Target, the ribonuclease P protein component: MLSRANRLPRAGFEQNTGLRRTASRYFSMAYILKAPISGGAVVVSKKIAKKAVDRHLLKRRIKAILKPWCVSGRVIIIHARPGAAELPFTEMETELTALLQQSFPSGTMYTI

Starting antibody Fv, numbered sequentially along each chain: VH: QVQLQESGPGLVAPSQSLSITCTVSGFSLTSSSVNWVRQPPGKGLEWLGMIGDSGELYYNSALKSRLSISKDNSKSQVFLKMNSLHTDDTARYYCARISNIAMAYWGQGTTVTVSS VL: DIVLTQSPASLSASVGETVTITCRASGNIHQFVAWYQQKQGKSPQLLVYYAKILEDGVPSRFSGSGSGTQYSLKINSLQPDDFGSYYCQHTLGSFTFGGGTKLEIK

Computed backbone of the complex, before any changes:
Amino acid sequence: MLSRANRLPRAGFEQNTGLRRTASRYFSMAYILKAPISGGAVVVSKKIAKKAVDRHLLKRRIKAILKPWCVSGRVIIIHARPGAAELPFTEMETELTALLQQSFPSGTMYTI
Amino acid sequence: QVQLQESGPGLVAPSQSLSITCTVSGFSLTSSSVNWVRQPPGKGLEWLGMIGDSGELYYNSALKSRLSISKDNSKSQVFLKMNSLHTDDTARYYCARISNIAMAYWGQGTTVTVSS
Amino acid sequence: DIVLTQSPASLSASVGETVTITCRASGNIHQFVAWYQQKQGKSPQLLVYYAKILEDGVPSRFSGSGSGTQYSLKINSLQPDDFGSYYCQHTLGSFTFGGGTKLEIK
Repeated sequence: MLSRANRLPRAGFEQNTGLRRTASRYFSMAYILKAPISGGAVVVSKKIAKKAVDRHLLKRRIKAILKPWCVSGRVIIIHARPGAAELPFTEMETELTALLQQSFPSGTMYTI
Repeated sequence: QVQLQESGPGLVAPSQSLSITCTVSGFSLTSSSVNWVRQPPGKGLEWLGMIGDSGELYYNSALKSRLSISKDNSKSQVFLKMNSLHTDDTARYYCARISNIAMAYWGQGTTVTVSS
Repeated sequence: DIVLTQSPASLSASVGETVTITCRASGNIHQFVAWYQQKQGKSPQLLVYYAKILEDGVPSRFSGSGSGTQYSLKINSLQPDDFGSYYCQHTLGSFTFGGGTKLEIK
């Protein structure tokens, strides 16, 4: 008999979040495979883009790429690295998608 | 435009149950988590629990035995039920939507008074 | 079981001053902290999430900082409209709030 059947979830999330880290040439990623919420955040410092308008544009482009991946309890945090602000969108999408696929092998489709 | 609105009973007797409805618009309950938070008069915020976009439930451990959260995705409603009320449960009750990883959208709250 | 200890519990300051409110976690919360402002009689409003990211529409005189177990909200050039209560929250895991800081303008 398997004693773990029908176990109820505990209130709150464990103090250790299960946070993992990986990186590519132009991005670093912190992520959680299964959290109580789904979501993403993008960090672009002044070191990466001096003008606020350029930081906003870069954040918006990264968020657009992330959106379909932030499902079913995934938390994804992207930090831009030096040079990211100069990337064409297609190269950015290719690099970020590769990083995401390595970390989430089921892709953007998540079944329960 | 994201909106949340709480609707509750106002006055409830001790030992009875509390039921509050959060009606939402401008987003789908299948893509966002909704939280319940309360604030007793003159005191701080207390997280009660949440229902995730996939229906997973999480509760404040101190209150878990008395709480039940549910939702109806098609009606855009989230429900809070609390049993075995006492006067300490007098508070303003809020529902809030998580956007990204924080509660960016809050209802205006509904006051529930537990009194004989 | 993350406990957030927020300090000070109350604070008085003059318009134009810079104030800092702190939030200490009982364990590492990995920058999963948000700051909220609550004006008298109103719902809380998000100011900062993921420790340092300013919510859209929030004035740049607000800033968040910290890592590990120690986090802060800084308000530069305090304005009369900044009067109210401030709360930190662990936004992933325990979802607990700090005890709050009441900011009163002298």

All structures and changes in binding described here are computational predictions, and none has been confirmed by measurement.

## Step 1: heavy Y58M

Q: How does heavy Y58M change predicted binding?

A: It leaves predicted binding about as it is. Methionine rests against target Pro36 just as tyrosine does, suggesting that this contact needs no aromatic ring. The pose shifts, bringing heavy Ile101 against target Val75 and light Phe32 against target Ile77, without net benefit. The starting design remains the running best.

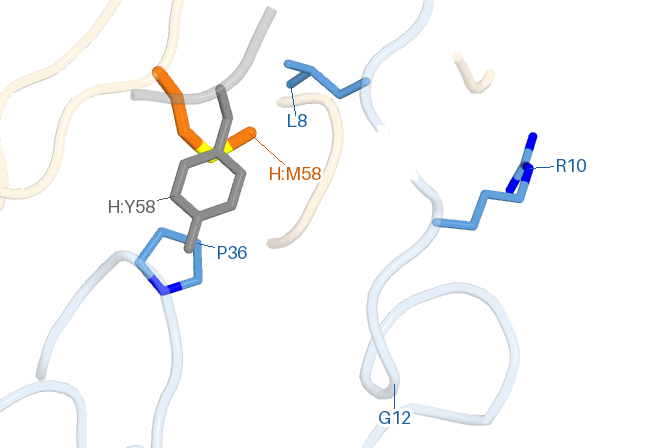
Heavy Y58M, with the old side chain gray, the new one orange, and target Leu8, Arg10, Gly12 and Pro36 blue. Dashes in these pictures mark polar contacts in a single prediction; the description keeps to bonds found in a majority of the models.

## Step 2: heavy S33N/Y59V/I101Q

Q: Where does heavy S33N/Y59V/I101Q stand relative to the running best?

A: Far behind in predicted binding. The variant cannot be placed reliably, so its contacts are unknown. Heavy Ile101 originally lies against target Ile37 and Gly39, where polar glutamine may fit poorly, but the three substitutions cannot be judged separately.

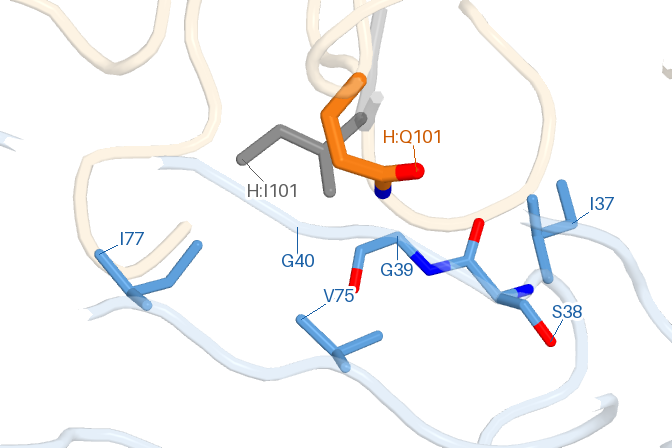
Heavy I101Q with target Ile37, Ser38, Gly39 and Gly40.

## Step 3: light F32Y

Q: True or false: light F32Y would favor binding.

A: False; it is predicted to disfavor binding greatly. Light Phe32, in CDR-L1, sits against target Leu19 and Val75. An added hydroxyl may be hard to accommodate on this nonpolar patch, though the variant has no dependable pose to confirm that.

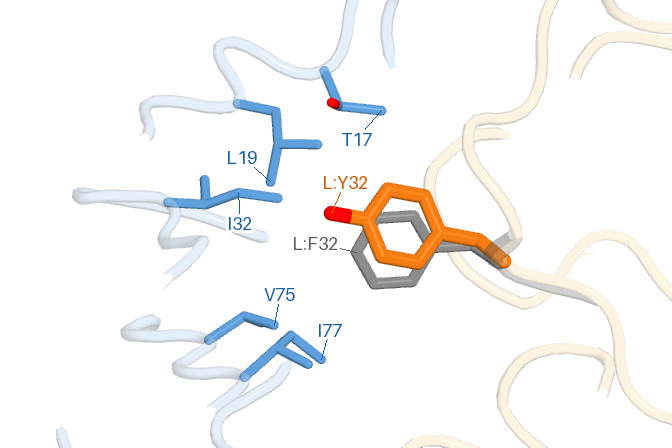
Light F32Y, laid onto the earlier design's pose, with target Leu19, Val75 and Ile77.

## Step 4: light G93W

Q: Is the light G93W variant a stronger binder?

A: Yes, it is predicted to be stronger. Glycine at this CDR-L3 position makes no lasting contact, whereas tryptophan reaches target Thr17. The broad ring probably covers surface that was going unused. This variant becomes the running best.

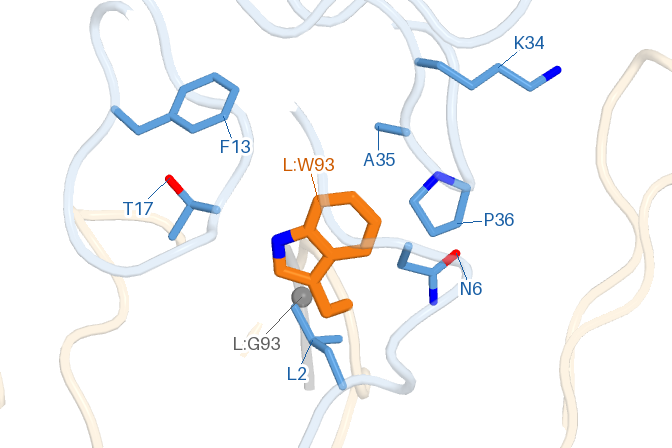
Light G93W with target Thr17, Lys34, Ala35 and Pro36.

## Step 5: heavy D53F

Q: Will heavy D53F let the binder engage the target more strongly?

A: No, less strongly, as modelled. Heavy Asp53, in CDR-H2, hydrogen-bonds to target Ser38. Phenylalanine trades that bond for packing against target Ile37, Ser72 and Gly73. Elsewhere, heavy Ser33 gains a hydrogen bond to the backbone of target Pro36, while light Phe95 loses touch with that proline. The gains apparently fail to repay the losses.

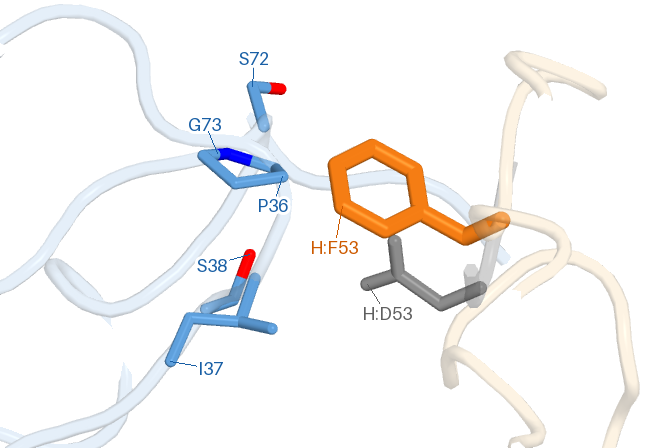
Heavy D53F with target Ile37, Ser38, Ser72 and Gly73.

## Step 6: light Y50A

Q: Briefly, what does light Y50A do to binding?

A: It sharply erodes predicted binding. Light Tyr50, in CDR-L2, covers Val43 and Ile77 on the target's strands, and alanine is too short to reach either. Heavy Ile101 picks up target Ile77, but this seems a poor replacement for the ring.

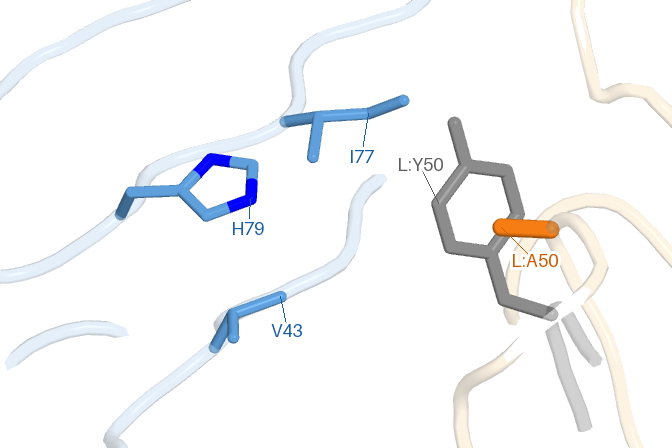
Light Y50A with target Val43, Ile77 and His79.

## Step 7: heavy G52Y

Q: How does heavy G52Y compare with the running best?

A: It is predicted to fall far behind. Glycine only grazes target Pro36, while tyrosine meets target Pro36 and Gly73 and hydrogen-bonds to the backbone of target Ala35. However, the pose moves: heavy Met50 leaves target Ile37, and heavy Asp53 switches from target Ser38 to Ser72. The bulky ring probably makes its contacts at its neighbors' expense.

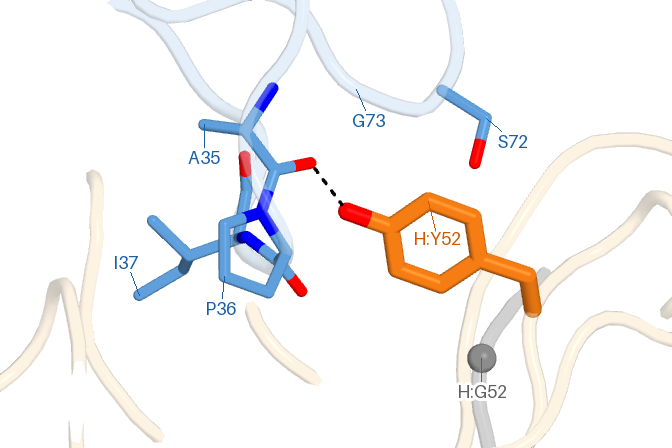
Heavy G52Y with target Ala35, Pro36, Ile37, Ser72 and Gly73.

## Step 8: heavy Y58W

Q: True or false: relative to the running best, heavy Y58W would favor binding.

A: False; it is expected to disfavor binding. Both rings lean on target Pro36, so the contacts do not explain the decline. Since methionine is tolerated here, tryptophan may simply be too large.

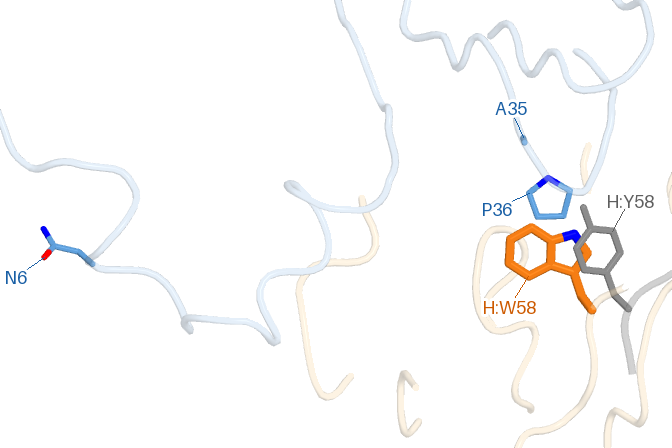
Heavy Y58W with target Asn6, Ala35 and Pro36.

## Step 9: light H30D

Q: Does light H30D make a stronger binder?

A: Yes, stronger by prediction. Light His30, in CDR-L1, touches target Glu14 and Leu19, and aspartate keeps only the leucine. Meanwhile, light Trp93 moves from target Thr17 to Ile32. That more hydrophobic partner may help, as may a negative charge facing a target rich in lysine and arginine, although no new salt bridge appears. The substitution joins light G93W in the running best.

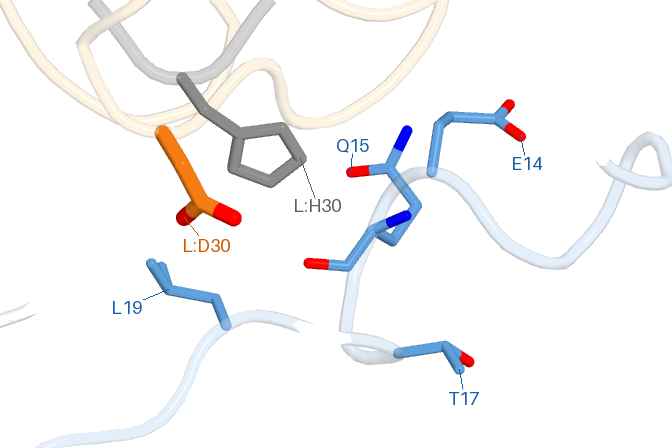
Light H30D with target Glu14, Gln15, Thr17 and Leu19.

## Step 10: heavy S54P/N100L, light F95Y

Q: Will heavy S54P/N100L with light F95Y make the binder hold the target more strongly?

A: No, much less strongly in the prediction. The antibody adopts a different pose. Heavy Asn100 skims target Ser38 to Gly40, but leucine lands on target Arg10, Thr17, Ala35 and Pro36. Light position 95 gives up target Pro36 and Ile37 for a hydrogen bond to target Arg21, and heavy position 54 drifts from target Ser72 toward Arg21 and Thr22. Losing the original arrangement is the likely cost, with no single substitution identifiable as the cause.

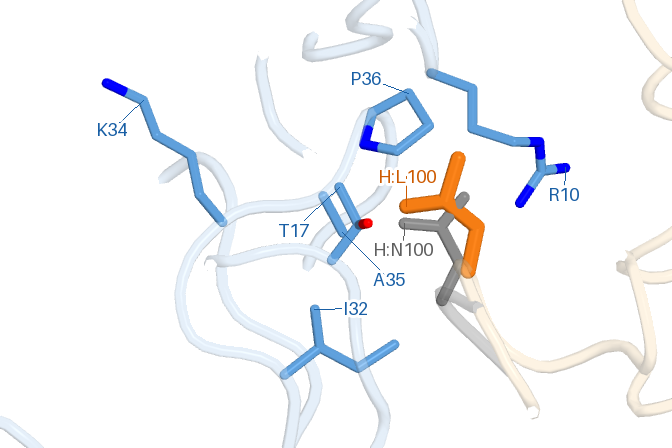
Heavy N100L, with the old binder laid onto the new pose, and target Arg10, Thr17, Ala35 and Pro36.

## Step 11: heavy S33D, light G27E/F32V

Q: In short, how does heavy S33D with light G27E/F32V change binding?

A: It severely erodes computed binding. In a shifted pose, heavy Asp33 turns serine's glancing contacts into packing against target Ile37 and a hydrogen bond to the backbone of target Ser38. Light position 27 stays out of contact, and light Val32 loses phenylalanine's hold on target Val75 and Ile77. That loss is a plausible cause, given the position's sensitivity in step 3, but it is not isolated here.

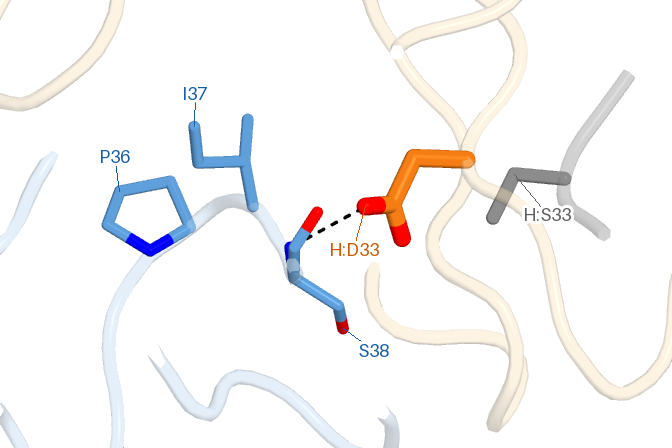
Heavy S33D with target Pro36, Ile37 and Ser38.

## Step 12: heavy M50I/S54G/L57F

Q: Where does heavy M50I/S54G/L57F stand against the running best?

A: About level in predicted binding. The pose shifts, and heavy Ile50 only brushes target Pro36 and Ile37, where methionine sits snugly. Heavy Gly54 loses serine's faint contact with target Ser72, while heavy Phe57, unlike leucine, reaches target Ser3 and Asn6. Gains and losses may cancel, and the running best is unchanged.

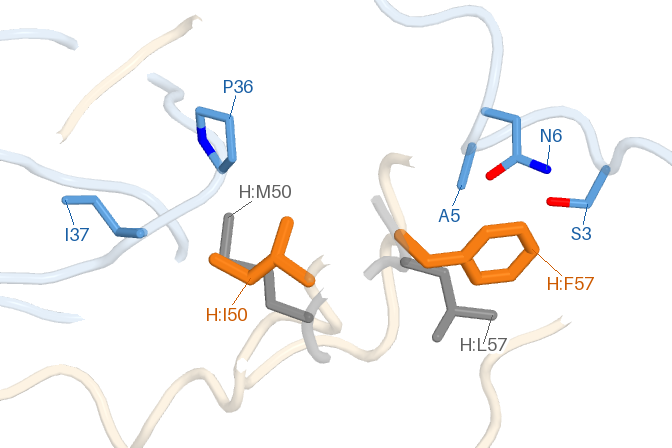
Heavy M50I/L57F with target Ser3, Asn6, Pro36 and Ile37.

## Step 13: heavy G52N/S54R/E56K

Q: True or false: heavy G52N/S54R/E56K would favor binding.

A: True; predicted binding improves. Two previously little-used CDR-H2 positions now hydrogen-bond to the target's backbone: heavy Asn52 to Pro36, and heavy Arg54 to Ala35 and Pro36. The arginine also rests on target Ser72, and light Asp30 gains a hydrogen bond to target Thr17.

The charges look less favorable, since the salt bridge from heavy Glu56 to target Lys34 disappears, heavy Lys56 finds no steady partner, and heavy Arg54 sits near that positive target lysine. The new hydrogen bonds plausibly outweigh these costs, though no substitution can be credited alone. All three enter the running best.

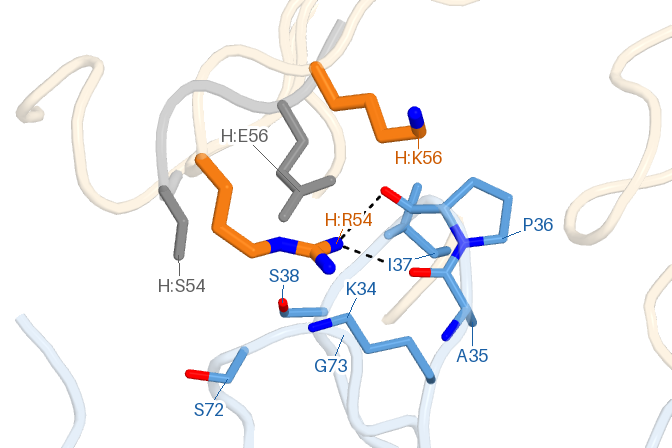
Heavy S54R/E56K with target Lys34, Ala35, Pro36 and Ser72.

## Step 14: heavy N100Q

Q: Is the heavy N100Q variant a stronger binder?

A: No, it is predicted to bind about as well. Heavy Asn100, in CDR-H3, lightly touches target Gly40. The longer glutamine approaches target Ser38 to Ala41 and Lys63 but forms nothing firm, which may be why little changes. It is not kept.

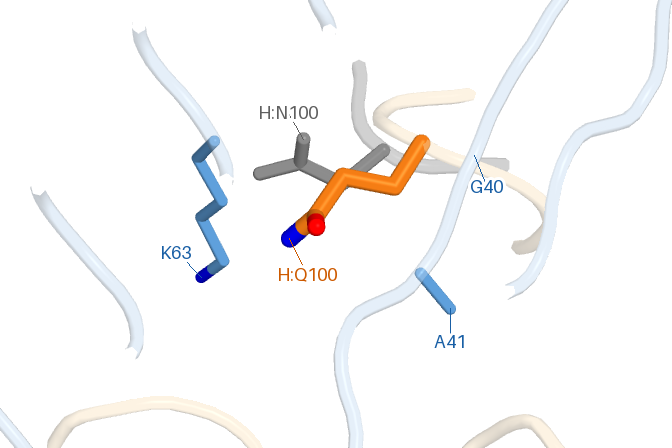
Heavy N100Q with target Gly40, Ala41 and Lys63.

## Step 15: heavy D53L

Q: Will heavy D53L let the binder engage the target more strongly?

A: No, far less strongly, as computed. Leucine settles against target Ser72 but cannot replace aspartate's hydrogen bond to target Ser38. Heavy Arg54 also loses its bonds to the backbone of target Ala35 and Pro36. Together with step 5, this suggests that heavy Asp53 anchors its loop in a way nonpolar side chains cannot.

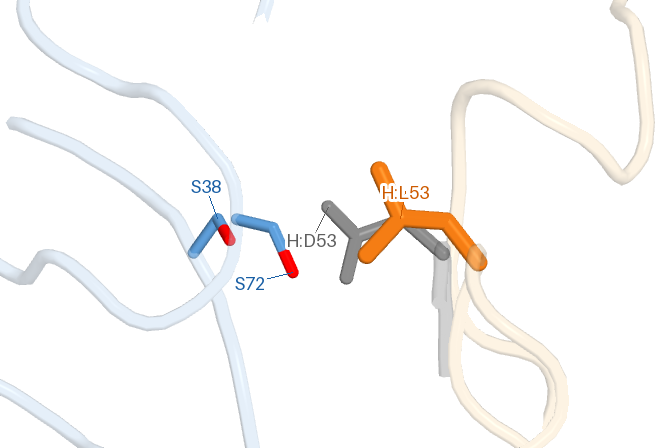
Heavy D53L with target Ser38 and Ser72.

## What the predictions favor

The overall best design combines heavy G52N/S54R/E56K with light H30D/G93W. It is predicted to bind far better than the start, through a confidently modelled interface.

Its sequence: VH: QVQLQESGPGLVAPSQSLSITCTVSGFSLTSSSVNWVRQPPGKGLEWLGMINDRGKLYYNSALKSRLSISKDNSKSQVFLKMNSLHTDDTARYYCARISNIAMAYWGQGTTVTVSS VL: DIVLTQSPASLSASVGETVTITCRASGNIDQFVAWYQQKQGKSPQLLVYYAKILEDGVPSRFSGSGSGTQYSLKINSLQPDDFGSYYCQHTLWSFTFGGGTKLEIK

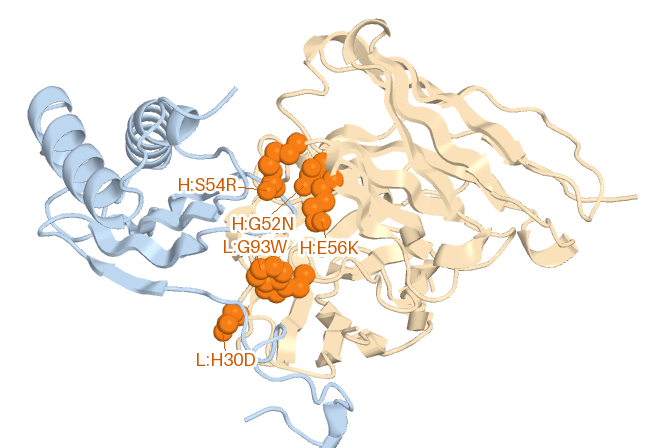
The whole final complex, with the target pale blue, the binder pale orange, and side chains that differ from the start as orange spheres.

The predictions favor a binder that holds the target's Ala35 to Ser38 loop with both nonpolar packing and hydrogen bonds. Heavy Met50, Tyr58, Ile98 and Ile101 and light Phe95 supply hydrophobic surface around target Pro36 and Ile37. Heavy Asp53 bonds to target Ser38, while polar heavy Asn52 and Arg54 engage the loop's backbone.

On the neighboring surface, they favor aromatic side chains: light Phe32 against target Leu19, Val75 and Ile77, light Tyr50 against target Val43 and Ile77, and light Trp93 across target Thr17, Ile32, Ala35 and Pro36. Aspartate is preferred to histidine at light position 30.

They argue against nonpolar replacements for heavy Asp53, a bulky ring at heavy position 52, tryptophan at heavy position 58, a hydroxyl on light Phe32, and removal of the light Tyr50 ring. Added contacts that displace this core arrangement bring no predicted gain.